A lysine on the last turn of a helix marks this site on a DUF2218 domain-containing protein from Donghicola. Our binder is an antibody Fv.

Target: MKTFTIFRTDNASRYLQQLCKHFQHKTEVVFTATEGRCVFDVATAQMIAGDDLLKVTIEAEDAAGLERGQNVIWKHLERFAFRESLPAPDWQIV

Starting Fv: VH: QVQLQQSGAELVRPGTSVKVSCKASGYTFTSYLMEWIKQRPGQGLEWIGVIITDYNVPNYNEKFRVKATLTADKSSSTAYMQLSSLTSDDSAVYFCARFPFNYWGQGTLVTVSA VL: DIVMTQAAPSVPVTPGESVSISCRSSKSLDDEFFDIRLFWFLQRPGQSPQVLIYRVSERASGVPDRFSGSGSGTAFTLRISRVEAEDVGVYYCMQHLTTLRTFGSGTRLEIK

Co-folded model of the target and the binder:
């Protein structure tokens, strides 16, 4: 099962790298300035950073895993993006 | 059905290398991590390492960082573990498992004998 | 490294009774954002290990509800109620707080 969301921000690459650097000590992570993949035990997050958007895709075996993966990403991003008020994500089915 | 099919038992001499394969089927190989676990006869489980299959990027238990080399071949949906400079301490059953460990291969017995 | 200790190498049980298997970690496995990554496995004689419990207390698919897990911090317990003959084997805990996975030494469940 897959869902995605898009965050509109000029700081997409910075947030992607902050998220990946944070998670790389806890789980398996690979990333560049524009792509990232974080493997959690209930879900996998994939991220793509453009100039003005951050696309996040969550994949899990079930709805509970999707929700947990979505929440992990949002809670961390909300904290990193404290200087701008990003809207809460609206997760779309892929 | 998810399956992890490992290569057959190996009888090898000390100082040589062996390569164990783990062929995945029934799921998208590049969407999941592959783990490798050692079990010596009559003993417990020991984690060797994990590979991020879509990037072919391994992460090792430091104890095995020199001993083991993990790779993944996306085109054949197969993970490999090579063990080098074999000694009798390397005689064990070796398992592959898909993170989060809900699917395991059947194990590959490696016997290192002079 | 986080050391996982299973103090009892074996636990005898009479079929139909309940048993508890203990596991302790050398560091707290609590995490601010992630569920506690503590797993339980069963390895039956001659078989590959199979996961029983994720995240302390979540049963894997197909695992009977007579298996339950509990704990937090550094102390964890697997409880098996109404033990059956097919429950015989070695039970391992495993932690994944960081990228390093470590297994406990195993606890063998034996029929009296």
């Amino acid at each position: 099962m897959k869902t995605f969301t898009i965050f509109r921000t000029d700081n997409a690459s910075r947030y992607l790298q902050q998220l990946c650097k944070h998670f790389q000590h806890k789980t398996e992570v690979v990333f560049t300035a524009t792509e990232g993949r974080c493997v959690f035990d209930v879900a996998t997050a994939q991220m793509i950073a453009g100039d003005d958007l951050l696309k996040v895709t969550i994949e899990a075996e079930d709805a509970a895993g999707l929700e947990r993966g979505q929440n992990v990403i949002w809670k961390h991003l909300e904290r990193f993006a404290f200087r701008e008020s990003l809207p809460a994500p609206d997760w779309q089915i892929v | 059905q998810v399956q992890l099919q490992q290569s057959g038992a190996e009888l090898v001499r000390p100082g040589t290398s062996v390569k164990v394969s783990c062929k995945a089927s029934g799921y998208t190989f590049t969407s999941y991590l592959m783990e490798w676990i050692k079990q010596r006869p009559g003993q417990g489980l020991e984690w060797i390492g994990v590979i991020i299959t879509d990037y072919n990027v391994p992460n090792y238990n430091e104890k095995f960082r020199v001993k083991a080399t993990l790779t993944a071949d996306k085109s054949s949906s197969t993970a490999y573990m090579q063990l080098s400079s074999l000694t009798s301490d390397d005689s064990a059953v070796y398992f592959c498992a898909r993170f989060p460990f809900n699917y395991w291969g059947q194990g590959t017995l490696v016997t290192v004998s002079a | 490294d986080i050391v996982m200790t299973q103090a009892a190498p074996s636990v005898p049980v009479t079929p139909g009774e309940s048993v508890s298997i203990s596991c302790r970690s050398s560091k707290s496995l609590d995490d601010e954002f992630f569920d506690i990554r503590l797993f339980w496995f069963l390895q039956r004689p001659g078989q590959s290990p199979q996961v029983l419990i994720y995240r302390v207390s979540e049963r894997a698919s197909g695992v009977p509800d007579r298996f339950s897990g509990s704990g937090s911090g550094t102390a964890f317990t697997l409880r098996i109620s109404r033990v059956e003959a097919e429950d015989v084997g070695v039970y391992y805990c495993m932690q994944h707080l960081t990228t390093l996975r470590t297994f406990g030494s195993g606890t063998r469940l034996e029929i009296k």

Every structure and binding outcome here comes from computer prediction rather than measurement. Numbering is sequential along each chain. Antibody residues carry VH or VL, and unprefixed residues belong to the target. Each design is compared with the baseline, the best design so far.

## Design 1: VH Leu33His

VH Leu33, in CDR-H1, packs against Glu28 and Val39. The mutation to histidine compromises predicted affinity, and the variant cannot be placed reliably on the target. A polar ring may be a poor substitute for leucine beside Val39.

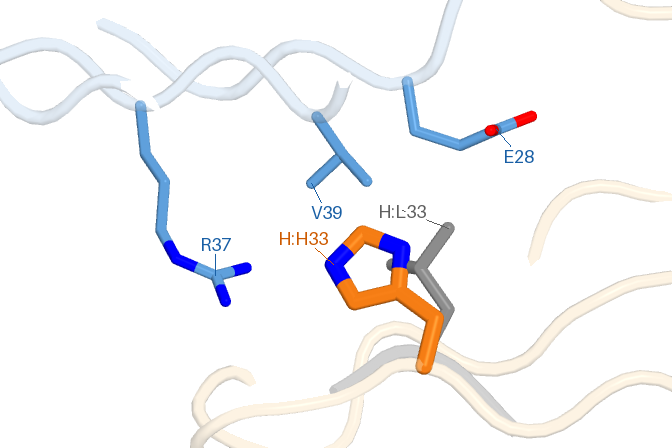
VH Leu33His near Glu28, Arg37 and Val39, with the old side chain gray, the new one orange and target residues blue. Only one of the repeated predictions is pictured each time, with dashes for its possible hydrogen bonds; a bond that most other predictions lack is treated as absent in the text.

## Design 2: VH Val50Pro

VH Val50, in CDR-H2, rests against Glu28. The proline variant performs far better than the baseline in prediction and replaces it. Proline keeps that contact, while VH Ser31 loses a backbone hydrogen bond to Arg37. These contacts do not explain the gain, though proline may stiffen the backbone in a useful shape.

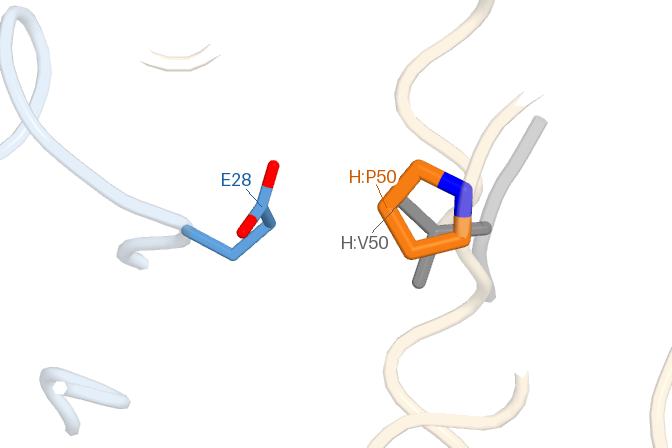
VH Val50Pro beside Glu28.

## Design 3: VL His96Lys

Consider VL His96 in CDR-L3, which only grazes Lys26 and Thr27. Lysine here tends to worsen predicted binding. It hydrogen-bonds to Thr27 and the Lys26 backbone, but VH Phe99 leaves Val39 and Phe40, and VL Arg55 loses its salt bridge to Asp41. The new bonds probably cannot repay those losses.

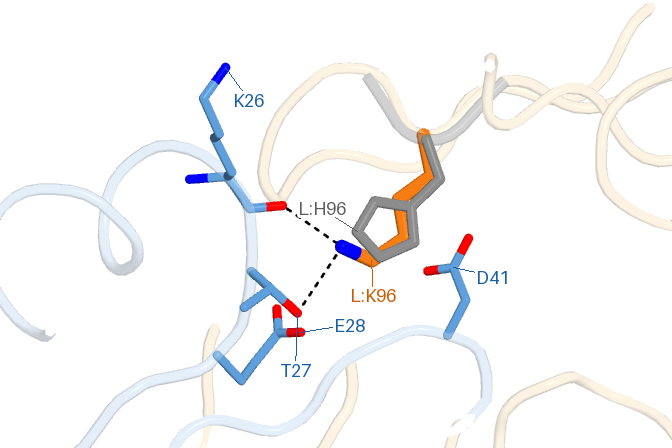
VL His96Lys with Lys26, Thr27, Glu28 and Asp41.

## Design 4: VL Arg101Asn

VL Arg101, in CDR-L3, forms a salt bridge with Glu28. The mutation severely compromises predicted affinity, leaving no trustworthy binding geometry. Short, neutral asparagine presumably cannot supply the countercharge that Glu28 needs when surrounded by antibody side chains.

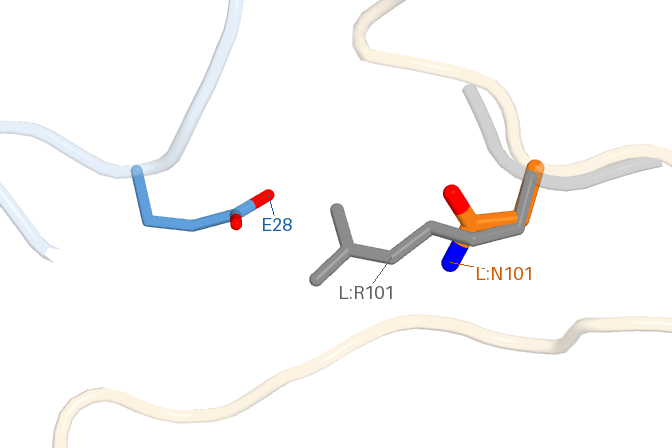
VL Arg101Asn beside Glu28, superimposed on the baseline's pose.

## Design 5: VL Arg37Trp

VL Arg37, in CDR-L1, hydrogen-bonds to the Lys26 backbone and lies against Asp41. The tryptophan variant is predicted to perform far worse than the baseline, and its placement is uncertain. A bulky, neutral ring seems ill suited to a polar spot next to an aspartate.

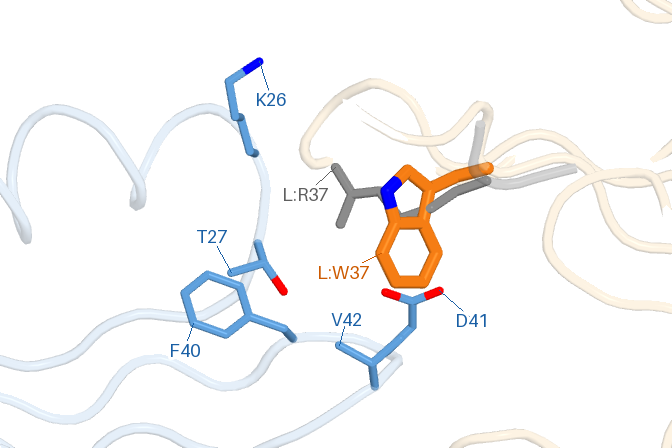
VL Arg37Trp superimposed on the baseline's pose, with Lys26, Thr27, Phe40, Asp41 and Val42.

## Design 6: VL Thr98Asp

Take VL Thr98 in CDR-L3, which brushes His25 and Lys26. Aspartate leaves predicted binding about the same, so we keep threonine. A salt bridge to Lys26 does form, but its benefit may be offset by the cost of stripping water from both charges.

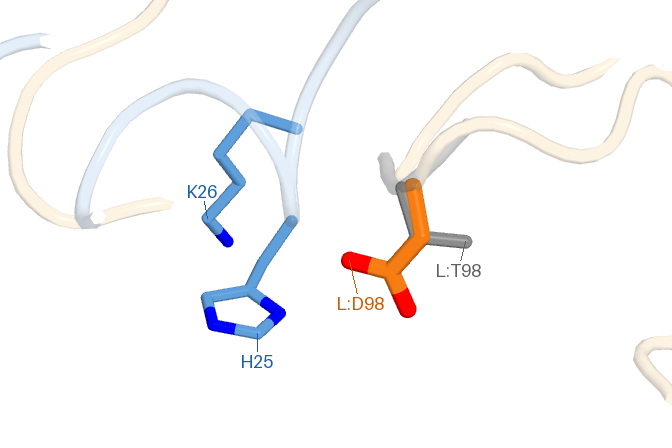
VL Thr98Asp near His25 and Lys26.

## Design 7: VH Phe99His

VH Phe99, in CDR-H3, covers Val39, Phe40 and Asp41. The mutation to histidine lowers predicted affinity. Histidine hydrogen-bonds to Asp41 and VL Arg37 gains a salt bridge there, but the ring's packing disappears, as does VL Arg55's contact with Val42. This patch appears to value nonpolar coverage over extra polar bonds.

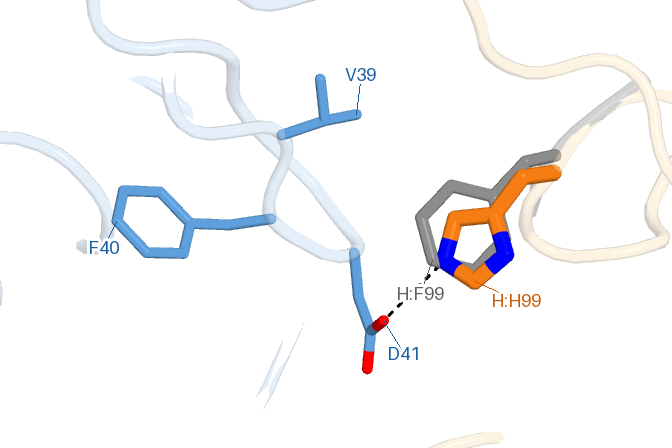
VH Phe99His with Val39, Phe40 and Asp41.

## Design 8: VL Arg37Gln

We return to VL Arg37, which touches the Lys26 backbone and Asp41. The glutamine variant performs far worse than the baseline in prediction, with no dependable docking arrangement. Since both a large aromatic and a smaller amide fare badly, bulk alone is an unlikely explanation. Arginine's reach and positive charge probably matter.

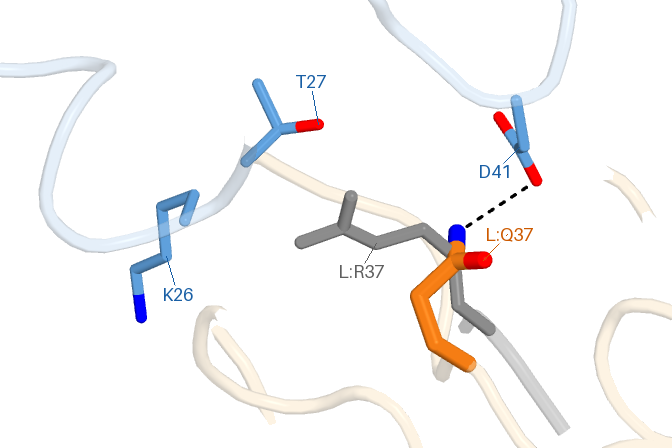
VL Arg37Gln near Lys26, Thr27 and Asp41.

## Design 9: VL Arg55Tyr

Now consider VL Arg55 in CDR-L2, which pairs with Asp41 and packs on Val42, close to the like charge of Arg68. Tyrosine sharply worsens predicted binding. It hydrogen-bonds to Asp41 and packs against it and Arg68. Asp41 also gains a hydrogen bond from VL His96 and a salt bridge in place of packing from VL Arg37, while VH Phe99 leaves Val39 and Phe40. Losing the original arrangement apparently outweighs any relief from repulsion.

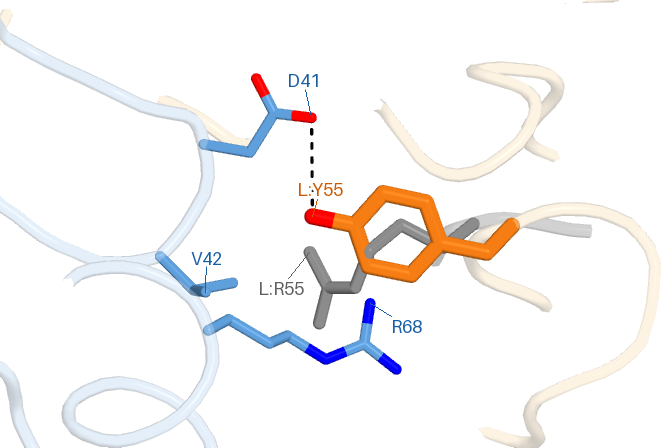
VL Arg55Tyr with Asp41, Val42 and Arg68.

## Design 10: VH Asp54Tyr

VH Asp54, in CDR-H2, makes a salt bridge with Arg37. The mutation to tyrosine boosts predicted affinity and joins VH Pro50 in the baseline. The ring packs on Arg37, and neighbouring VH Tyr55 gains a hydrogen bond to Gln46. Arginine's flat guanidinium group suits an aromatic partner, which here may be worth more than an ion pair.

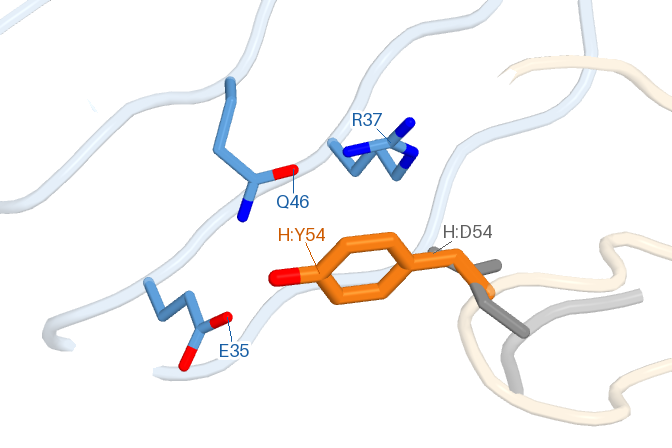
VH Asp54Tyr with Glu35, Arg37 and Gln46.

## Design 11: VL Phe33Gln and VL Phe34Leu

In CDR-L1, VL Phe33 lies against His76 and Arg79, and VL Phe34 against Phe23, Lys26, Phe40 and Val72. The double variant is predicted to outperform the baseline, and both mutations carry forward. Glutamine packs on His22 and His76 and hydrogen-bonds to His76 and Arg79. Leucine retains only the Lys26 contact, and VL Glu32 loses its salt bridge to Arg79. An amide may suit these polar neighbours, but we cannot credit either mutation alone.

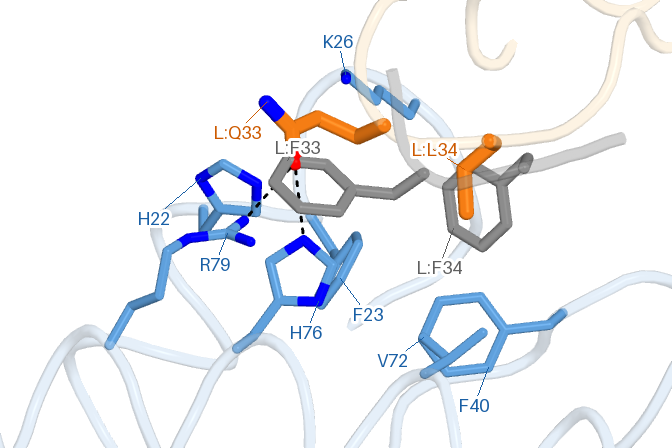
VL Phe33Gln and VL Phe34Leu with His22, Phe23, Lys26, Phe40, Val72, His76 and Arg79.

## Design 12: VH Leu33Ile

Consider again VH Leu33, against Glu28 and Val39. Isoleucine greatly worsens predicted binding. It keeps both contacts, and packing even grows, with VH Ile52 reaching Val30, and VH Asn59 and VL Thr99 pressing on Glu28. The contacts leave the loss unexplained. Taken with histidine, the result suggests that leucine's particular shape matters.

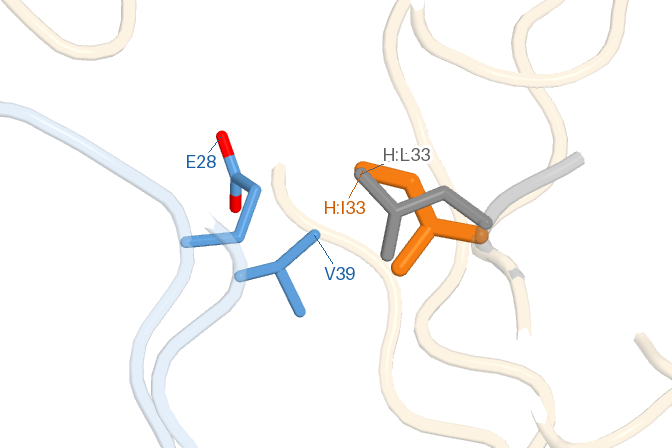
VH Leu33Ile beside Glu28 and Val39.

## Design 13: VH Tyr54Arg

VH Tyr54 now packs on Arg37 and Gln46. The mutation to arginine compromises predicted affinity. Arginine still lies against Arg37, but the Gln46 contact goes, and VH Val57 leaves Val30. Repulsion between the arginines is a likely contributor, and neutral tyrosine is favoured over both charged residues tried here.

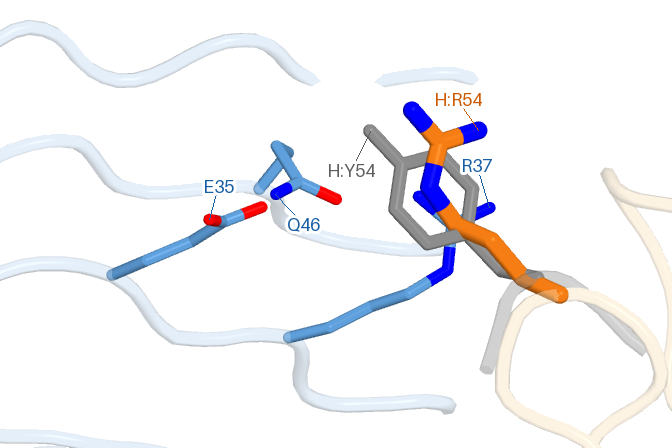
VH Tyr54Arg with Glu35, Arg37 and Gln46.

## Design 14: VL Leu97His

VL Leu97, in CDR-L3, makes only glancing contact with Lys26. The histidine variant performs better in prediction and becomes the baseline. Histidine is just as peripheral, so the contacts offer no explanation. An indirect effect on loop shape is possible.

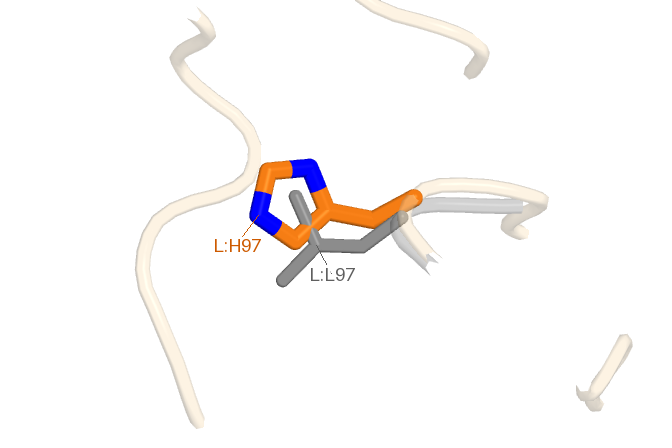
VL Leu97His, with no target residue near enough to be drawn.

## Design 15: VH Tyr55Phe

Take VH Tyr55 in CDR-H2, which packs on Val30, Glu35 and Arg37 and hydrogen-bonds to Glu35 and Gln46. Phenylalanine tends to worsen predicted binding. The ring stays on Val30 and Arg37, but the Glu35 contact and both hydrogen bonds vanish, and VH Tyr54 leaves Gln46. The hydroxyl probably helps hold both rings in place.

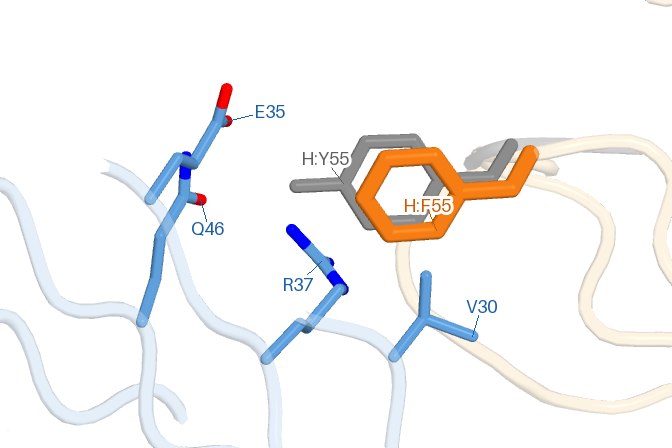
VH Tyr55Phe with Val30, Glu35, Arg37 and Gln46.

## What the target wants

Design 14 is the best overall, with far better predicted binding than the start and a confidently modelled interface. It carries VH Val50Pro, VH Asp54Tyr, VL Phe33Gln, VL Phe34Leu and VL Leu97His.

Final Fv: VH: QVQLQQSGAELVRPGTSVKVSCKASGYTFTSYLMEWIKQRPGQGLEWIGPIITYYNVPNYNEKFRVKATLTADKSSSTAYMQLSSLTSDDSAVYFCARFPFNYWGQGTLVTVSA VL: DIVMTQAAPSVPVTPGESVSISCRSSKSLDDEQLDIRLFWFLQRPGQSPQVLIYRVSERASGVPDRFSGSGSGTAFTLRISRVEAEDVGVYYCMQHHTTLRTFGSGTRLEIK

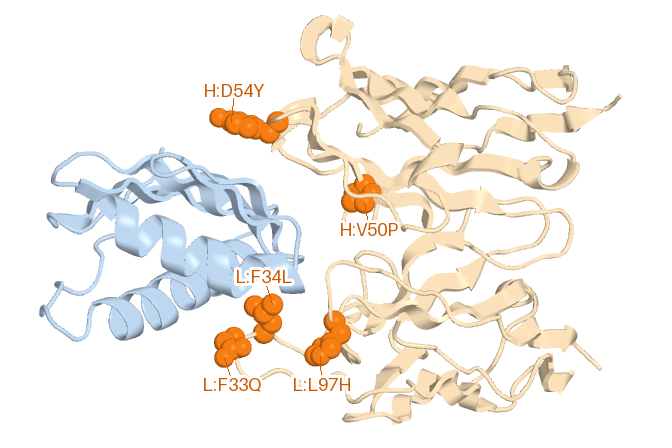
The final complex, with the target pale blue, the binder pale orange and side chains that differ from the start as orange spheres.

The predictions favour arginines at VL 101 for Glu28, VL 55 for Asp41, and VL 37 for Asp41 and the Lys26 backbone. Around Val39 and Phe40 they favour nonpolar packing from VH Leu33 and VH Phe99. The strand surface bearing Val30, Glu35, Arg37 and Gln46 suits tyrosines at VH 54 and 55.

Along the helices, the favoured pairing is polar VL Gln33 by His22 and His76 with aliphatic VL Leu34, which in the final model reaches Phe23, Lys26, Phe40 and Val72. VH Pro50 and VL His97 are also preferred, for less evident reasons.

The predictions argue against neutralising those three arginines, placing a positive charge at VH 54, removing the VH Tyr55 hydroxyl, or swapping VH Leu33 even for its isomer. Above all, avoid buying new polar bonds at the expense of packing on Val39 and Phe40.